# A nanobody against an anti-sigma factor antagonist

Let's begin with the surface our nanobody covers: a patch of helices and neighbouring loops, where hydrophobic side chains lie among polar and charged ones. It belongs to an anti-sigma factor antagonist from Pseudomonadota.

Here is the target: MKIETRPAGTATILVLSGEVDLRHSPNLRKALMELMLEKRAVAVDLSGVEYIDSSGIAGLVEAYQMARKNGTRFVLAAISDPVRRVLQLARLDRVFTIADTVETALEG

And here is the starting nanobody: EVQLVESGGGLVQPGRSLTLSCAASGFSISRNIMGWYRQAPGKQRELVAAILSVITNYADSVKGRFTISRDNAKNSIYLQMNSLRPEDTALYYCAAQRLRSGEEYWGQGTQVTVSS

Co-folded model of the target and the binder:
């Protein structure tokens, strides 16, 4: 799993690629929590994510909950079909704000 | 060749328990959404329970009574059915959905009949 961050105006884009699993979830959780402490809007680009398990999902949920506390935007962008299937299984596809592209996520 | 083989069905009295098994061959269950579906006479097939890793999803009608589980070493999933009711009478199917492609595979079904 690879994690990159880049600024986008007043927001931050977190780019994930590869498999988001138990082995890599601590690093993902740390990156997300650091961004949440900055209280900026965050878009998570999931276009490169081929697999996500329950540990990855838990990290995204924790970040979403912190964003709600902070009153900031937290948007999942460009999710792949495998990621969509996992979100639907977990019944989180209607909980997260999901945008088709990173550009759309930052506009809305 | 991909195969899913269900077993464990039968006739049981209300309030009793059954365990269904599904053995998978030709693929690994670990990267598939595995599930149990059921179809009663005259009704549409419905999801009973699904599992991927530790993520589970249950139909409201079976929550608290049924438990889906998996054993990757045996390449199998199970459905523990407790407190069975006549309304649980159905043909129970094991199914797999490949996470990447969405392709679905289905077993032939095992009959569960709950009757006095």
């Amino acid at each position: 799993m690879k994690i990159e961050t880049r600024p986008a105006g007043t927001a931050t884009i977190l780019v994930l690629s590869g498999e988001v699993d138990l082995r890599h979830s601590p690093n993902l959780r740390k990156a997300l929590m650091e961004l949440m402490l900055e209280k900026r809007a965050v878009a998570v680009d999931l276009s490169g994510v081929e697999y996500i398990d329950s540990s990855g999902i838990a990290g995204l949920v924790e970040a979403y909950q912190m964003a709600r506390k902070n009153g900031t935007r937290f948007v999942l962008a460009a999710i792949s079909d495998p990621v969509r299937r996992v979100l639907q299984l977990a019944r989180l596809d209607r909980v997260f704000t999901i945008a088709d592209t990173v550009e759309t996520a930052l506009e809305g | 060749e991909v195969q899913l083989v269900e077993s464990g069905g039968g006739l049981v009295q209300p309030g009793r328990s059954l365990t269904l098994s599904c053995a998978a061959s030709g693929f690994s269950i670990s990267r598939n959404i595995m599930g149990w579906y059921r179809q009663a006479p005259g009704k549409q097939r419905e999801l009973v329970a699904a599992i991927l890793s530790v993520i589970t999803n249950y139909a409201d009608s079976v929550k608290g009574r049924f438990t889906i589980s998996r054993d990757n070493a045996k390449n199998s999933i199970y459905l523990q059915m407790n407190s069975l009711r006549p309304e649980d009478t159905a043909l129970y199917y094991c199914a797999a959905q490949r996470l990447r492609s969405g392709e679905e595979y289905w077993g032939q079904g095992t009959q569960v009949t709950v009757s006095s």

Numbering runs sequentially along each chain, without an antibody scheme. All structures and outcomes are computed, with each change's effect inferred from a predicted interface rather than measured.

The target's helices supply S54, I57, P82, R85, V86, L89 and A90, while its loops supply E19, E50 through D53, and R91. In each round we change the binder and compare it with the reference, the best design so far.

## Round 1: A50K/S101R

We start at the margins. A50 in CDR2 grazes target L89, and S101 in CDR3 grazes target R85. With both changed, predicted binding is about the same, so the starting design remains the reference. K50 now rests against L89, but binder I33 loses its contact there, perhaps an even trade.

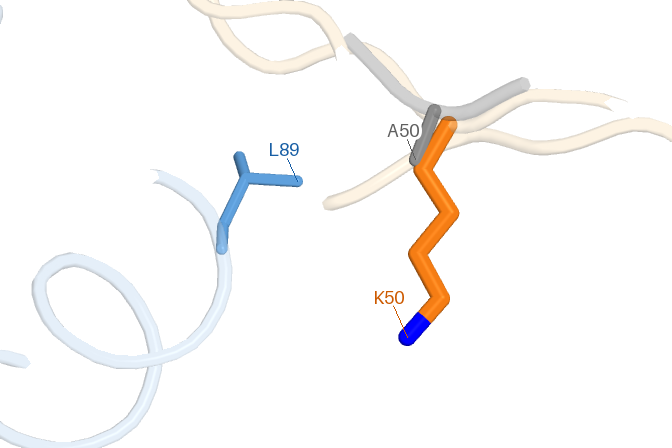
A50K beside target L89, with the old side chain gray, the new one orange and target residues blue. Dashes in these pictures mark polar contacts in a single prediction; the text goes by what most predictions agree on, which may be fewer bonds.

## Round 2: I55D/L99I

I55 in CDR2 nestles against target S54, I57, L89 and A90. L99 in CDR3 meets target Y51 and V86, and its backbone hydrogen-bonds to R85. This pair is predicted to weaken binding, and we leave it behind. The variant cannot be placed reliably, so we have no new contacts to read. Burying aspartate among hydrophobic groups is a plausible cost, though this round cannot separate the changes.

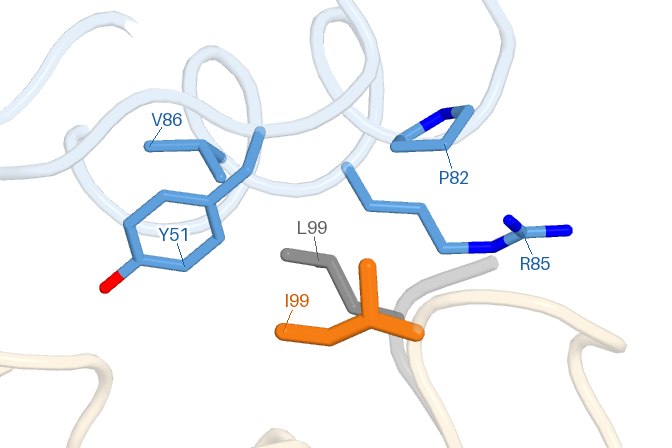
L99I, with the variant laid onto the reference pose, near target Y51, P82, R85 and V86.

## Round 3: S53D/Y58V

Both residues sit in CDR2, where S53 brushes target S54 and Y58 brushes target R91. The modelled interface improves greatly, and this becomes our reference.

Binder D53 hydrogen-bonds to the backbone and side chain of target S54, while V58 has no lasting contact. Notice that the new aspartate also lies against the target's own D53. Carboxylates are good hydrogen-bond acceptors, which may outweigh that repulsion, but removing the tyrosine could contribute too.

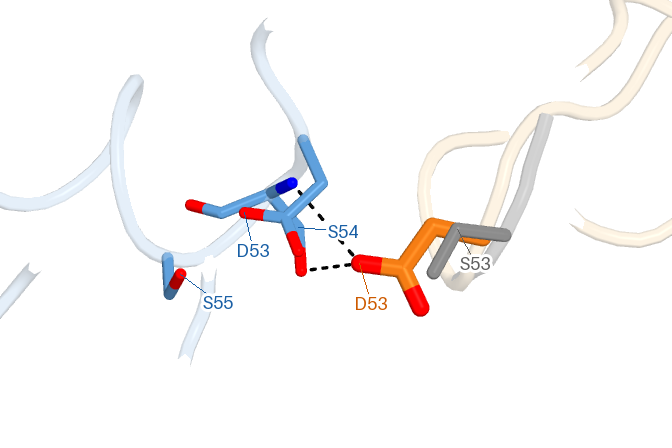
S53D beside target D53, S54 and S55.

## Round 4: V54R

Next door in CDR2, V54 makes only glancing contact with target S54. Arginine here is expected to enhance affinity, and we carry it forward. Yet R54 hardly touches that serine either, so the contacts don't explain the gain. An exposed position may simply suit a polar side chain.

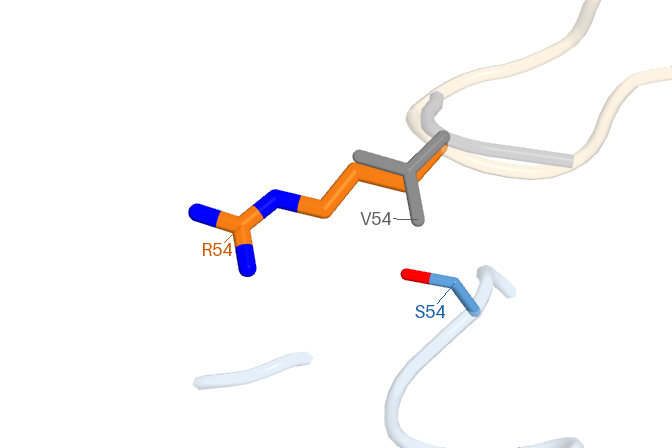
V54R near target S54.

## Round 5: A50L/G102Q

A50 in CDR2 is just within reach of target L89, as G102 in CDR3 is of target R85. The variant is a far poorer predicted binder, and the reference stands. The nanobody adopts a different pose, with L50 against target L92 and Q102 hydrogen-bonded to R85. Added bulk at either site may be incompatible with the earlier arrangement.

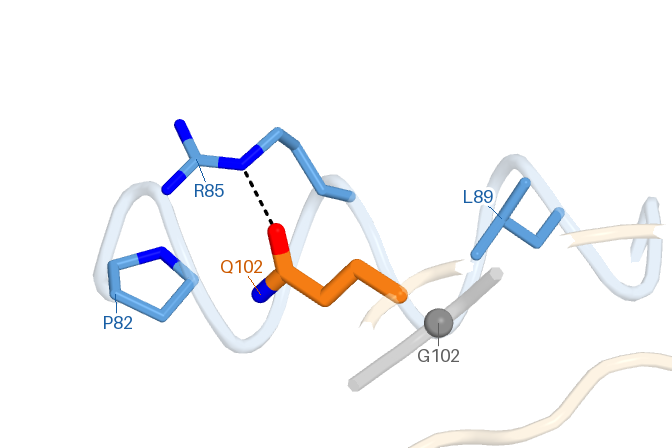
G102Q near target P82, R85 and L89, with the old binder laid onto the new pose.

## Round 6: D53Y

Now back to binder D53, which hydrogen-bonds to target S54 beside the like charge of target D53. Tyrosine is computed to be strongly unfavorable, so aspartate stays.

The ring lies against target Y51 and D53, but the hydrogen bonds to S54 vanish. Binder R100 gains contact with target P82 while losing its salt bridge to E50, and binder L52 and L99 part from target V86 and Y51, respectively. Apparently a bulky ring cannot replace that polar fit.

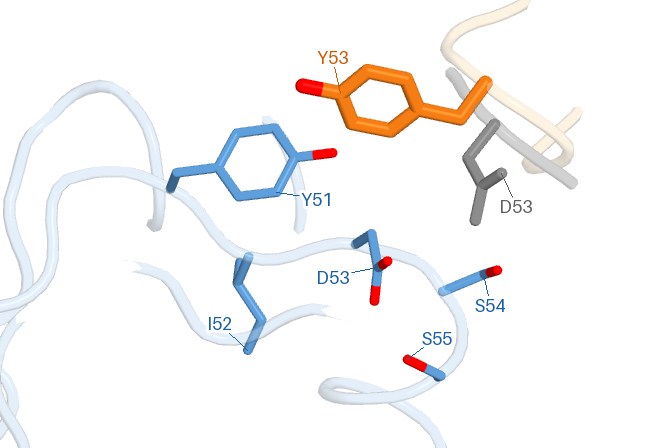
D53Y among target Y51, I52, D53, S54 and S55.

## Round 7: R54K/I55V

In CDR2, R54 skims target S54, and I55 sits against target S54, L89 and A90. These conservative changes are expected to reduce affinity, and neither is kept. Both new residues retain those partners, although binder L99 loses its packing against target R85. Valine may fill the hydrophobic site less fully, but lysine could share the cost.

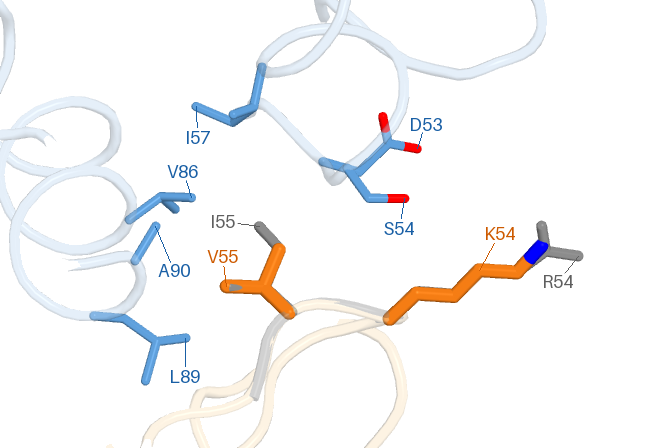
R54K/I55V near target S54, I57, V86, L89 and A90.

## Round 8: R54N/G102Q

Binder R54 and G102 make only faint contact, with target S54 and R85 respectively. The modelled interface deteriorates sharply, and we keep the reference.

N54 gains a hydrogen bond to S54, while Q102 remains peripheral. The backbone hydrogen bond to R85 shifts from binder R100 to R98, and binder N57 stops packing against target R91. Both variants containing G102Q fare badly, hinting that CDR3 depends on glycine's flexibility or small size.

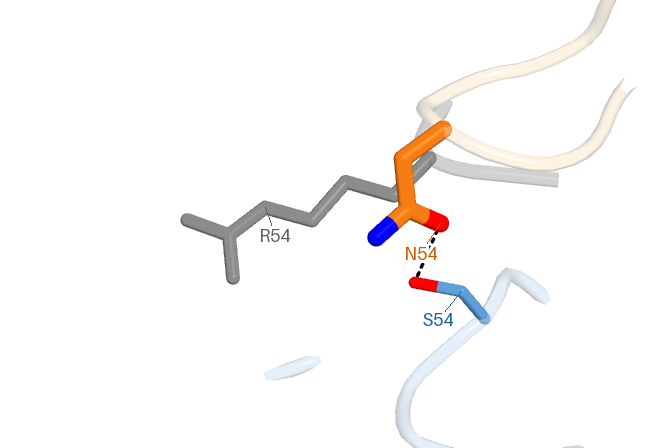
R54N beside target S54.

## Round 9: L52F/L99I

L52 in CDR2 touches target V86 and L89. L99 in CDR3 meets target Y51, P82, R85 and V86, with a backbone hydrogen bond to R85. The result is a better predicted binder, and both changes enter the reference.

F52 keeps the leucine's partners and extends to target Y51, I52 and D53. I99 loses packing against R85 but keeps the hydrogen bond. Binder I33 regains target L89, and binder D53 shifts its packing from target D53 to S54. The broad ring plausibly bridges helix and loop, though either change could be responsible.

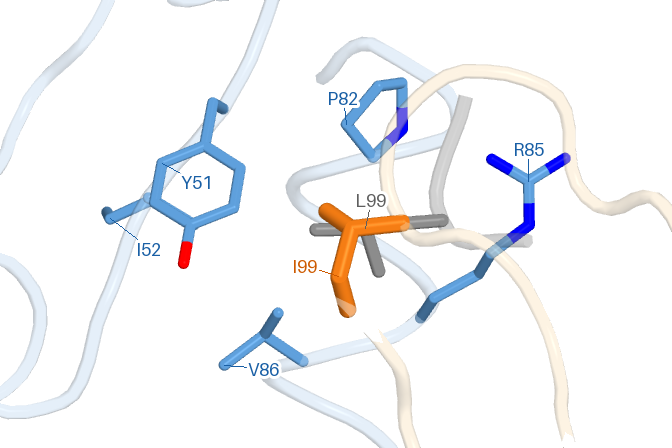
L99I among target Y51, I52, P82, R85 and V86.

## Round 10: R31M/S101M

Over in CDR1, R31 forms a salt bridge with target E19 and leans on Y51, while S101 in CDR3 skirts target R85. The methionines are predicted to weaken binding greatly and are dropped. No dependable pose emerges. Methionine cannot form that salt bridge, which offers a likely explanation without clearing S101M.

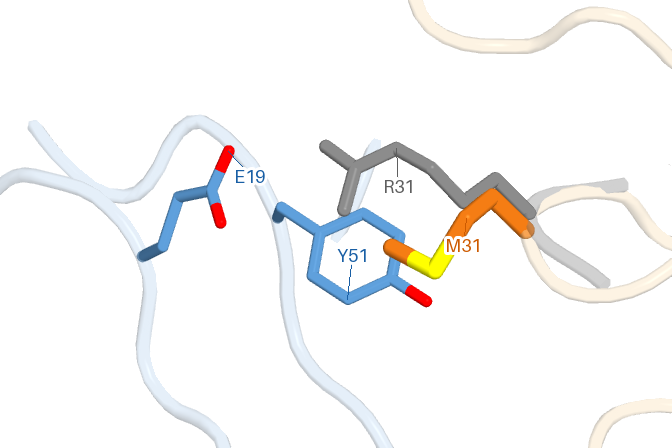
R31M near target E19 and Y51, with the variant laid onto the reference pose.

## Round 11: I99L/S101T

Within CDR3, I99 contacts target Y51, P82 and V86 and bonds through its backbone to R85, which S101 grazes. Expected affinity is essentially unchanged, and so is our reference.

Both new residues keep those contacts, while binder A50, D53 and I55 add packing against target L89, D53 and I57, respectively. Leucine and isoleucine seem interchangeable here, which points tentatively to F52 as the source of round 9's gain.

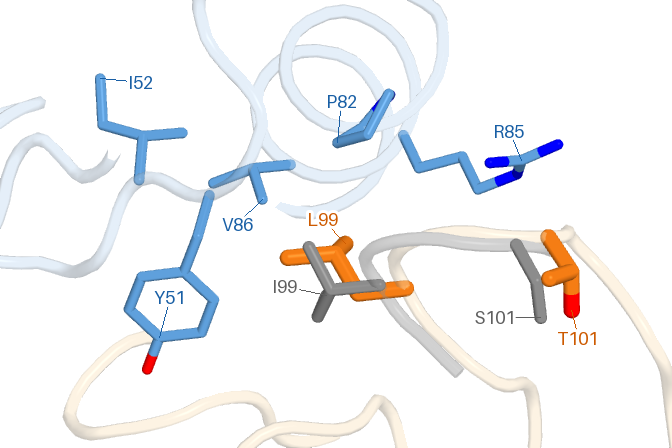
I99L/S101T near target Y51, I52, P82, R85 and V86.

## Round 12: N57D/G102S

N57 in CDR2 lies against target L89 and R91, hydrogen-bonding to R91 and to the backbone of L89. Binder G102 scarcely reaches target R85. This pair is computed to be unfavorable, and we set it aside.

D57 makes a salt bridge with R91 but gives up the asparagine's other contacts, and S102 stays marginal. Aspartate cannot donate a hydrogen bond to a backbone carbonyl, which may matter, as may the lost glycine.

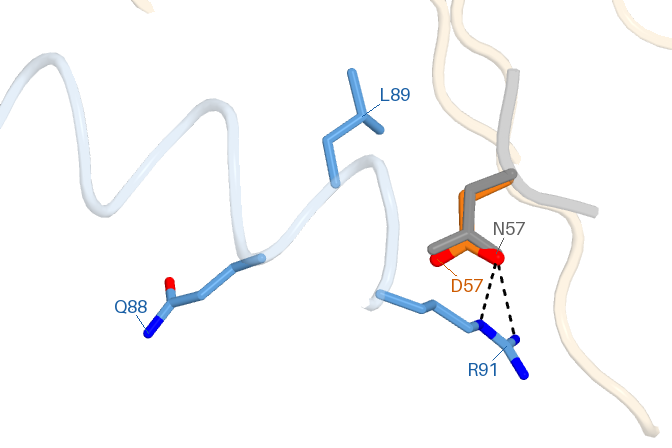
N57D beside target Q88, L89 and R91.

## Round 13: N57L/R100K

Again we change N57, the partner of target L89 and R91, now alongside R100 in CDR3, which forms salt bridges with target E19 and E50. We get a much poorer predicted binder, and the reference holds.

L57 retains only packing against L89, and K100 keeps E50 but not E19. Target R91 also loses its hydrogen bond to the backbone of binder V58 and its salt bridge with framework D60. Polar networks thin out at both sites, and either loss could be decisive.

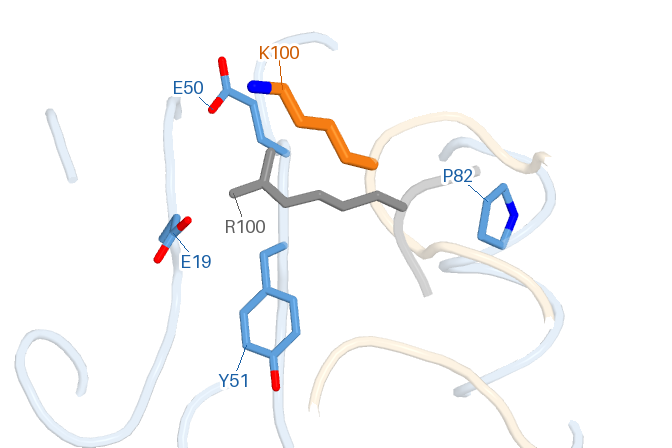
R100K near target E19, E50, Y51 and P82.

## Round 14: R54T/S101T

Binder R54 and S101 lightly touch target S54 and R85, respectively. With threonines, the modelled interface holds about level, so we keep the reference. T54 hydrogen-bonds to S54, and T101 makes a backbone hydrogen bond to R85. Such bonds may merely replace those to water. Position 54 apparently does not require a positive charge.

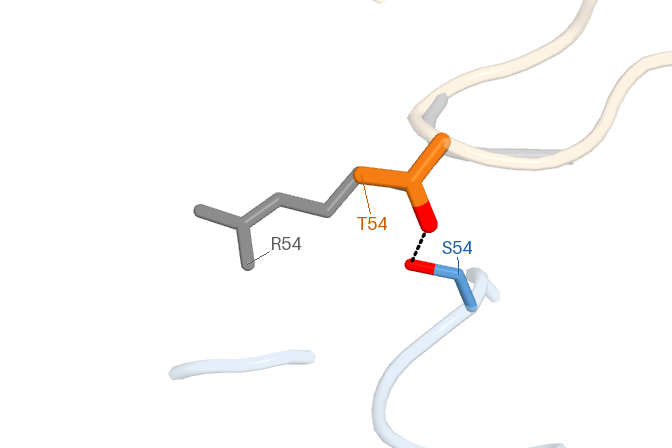
R54T beside target S54.

## Round 15: A59K

A59, at the end of CDR2, just reaches target R91. Lysine is computed to be roughly neutral and is not adopted. It finds no steady partner on the target, presumably pointing into solvent.

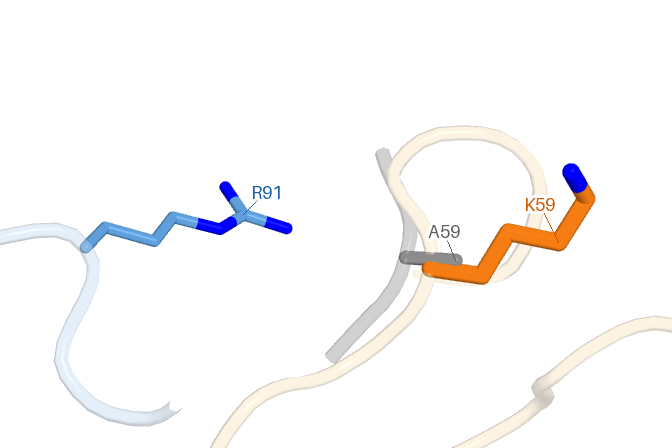
A59K near target R91.

## Round 16: G102T

Here we change G102 alone, in CDR3 at the fringe of target R85. Threonine is expected to reduce affinity, so glycine stays. T102 makes no stable contact, binder D53 gains packing against target D53, and binder I99 loses target V86. This supports the idea that a side chain here disturbs the loop.

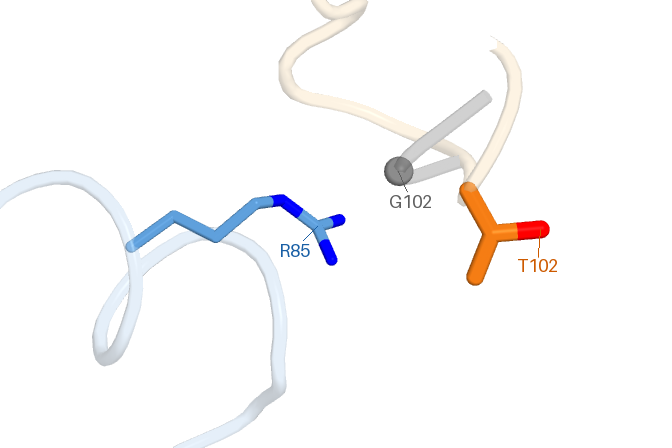
G102T near target R85.

## Round 17: S30P/R31P

In CDR1, S30 brushes target Y51, while R31 rests on that ring and pairs with target E19. The modelled interface deteriorates, and we discard the prolines.

P31 still meets Y51, but the salt bridge is gone, and P30 has no steady contact. Binder I33 and R100 lose packing against target R85 and E50, respectively. Both the missing charge and a stiffer loop could contribute.

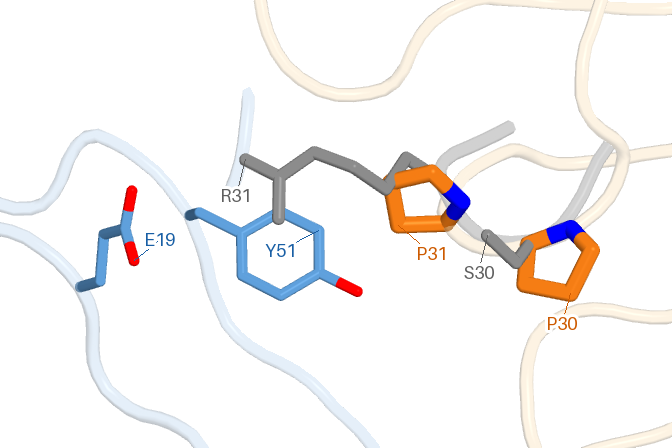
S30P/R31P near target E19 and Y51.

## Round 18: S101R

S101 in CDR3 has only a passing contact with target R85. Arginine is predicted to weaken binding and is not kept. R101 remains marginal, while binder R100 loses packing against target E50. Charge repulsion is conceivable, but this change was tolerated alongside A50K in round 1, so any cost seems to depend on context.

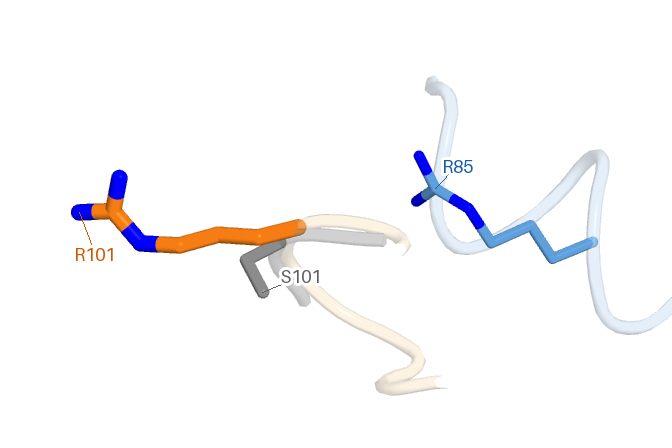
S101R near target R85.

## Taken together: L52F/S53D/V54R/Y58V/L99I

The best design overall comes from round 9 and is a far better predicted binder than the start, with a confidently modelled interface.

Here is its sequence: EVQLVESGGGLVQPGRSLTLSCAASGFSISRNIMGWYRQAPGKQRELVAAIFDRITNVADSVKGRFTISRDNAKNSIYLQMNSLRPEDTALYYCAAQRIRSGEEYWGQGTQVTVSS

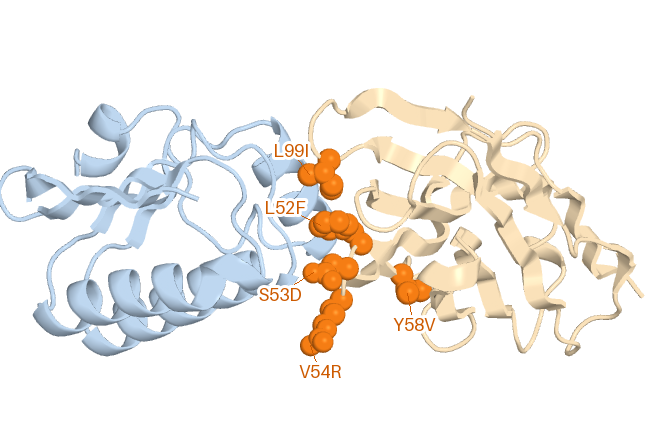
The whole final complex, with the target pale blue, the binder pale orange and side chains that differ from the start as orange spheres.

So what does this target want? At the centre, the predictions favor hydrophobic side chains over target Y51, V86, L89 and A90: phenylalanine at binder position 52, isoleucine at 33 and 55, and isoleucine or leucine at 99.

Around that core, they favor specific polar partners. Binder D53 hydrogen-bonds to target S54, binder N57 engages target R91 and the L89 backbone, and binder R31 and R100 meet the acidic patch of target E19 and E50. Position 54 accepts arginine or threonine, 101 serine or threonine, and 102 does best as glycine.

They discourage tyrosine at 53 and, with less certainty because the changes came in pairs, a charged or smaller residue at 55, loss of the amide at 57, and replacement of R31 or R100. Above all, they favor preserving this arrangement, since a new contact that comes at its expense tends to give a poorer predicted binder.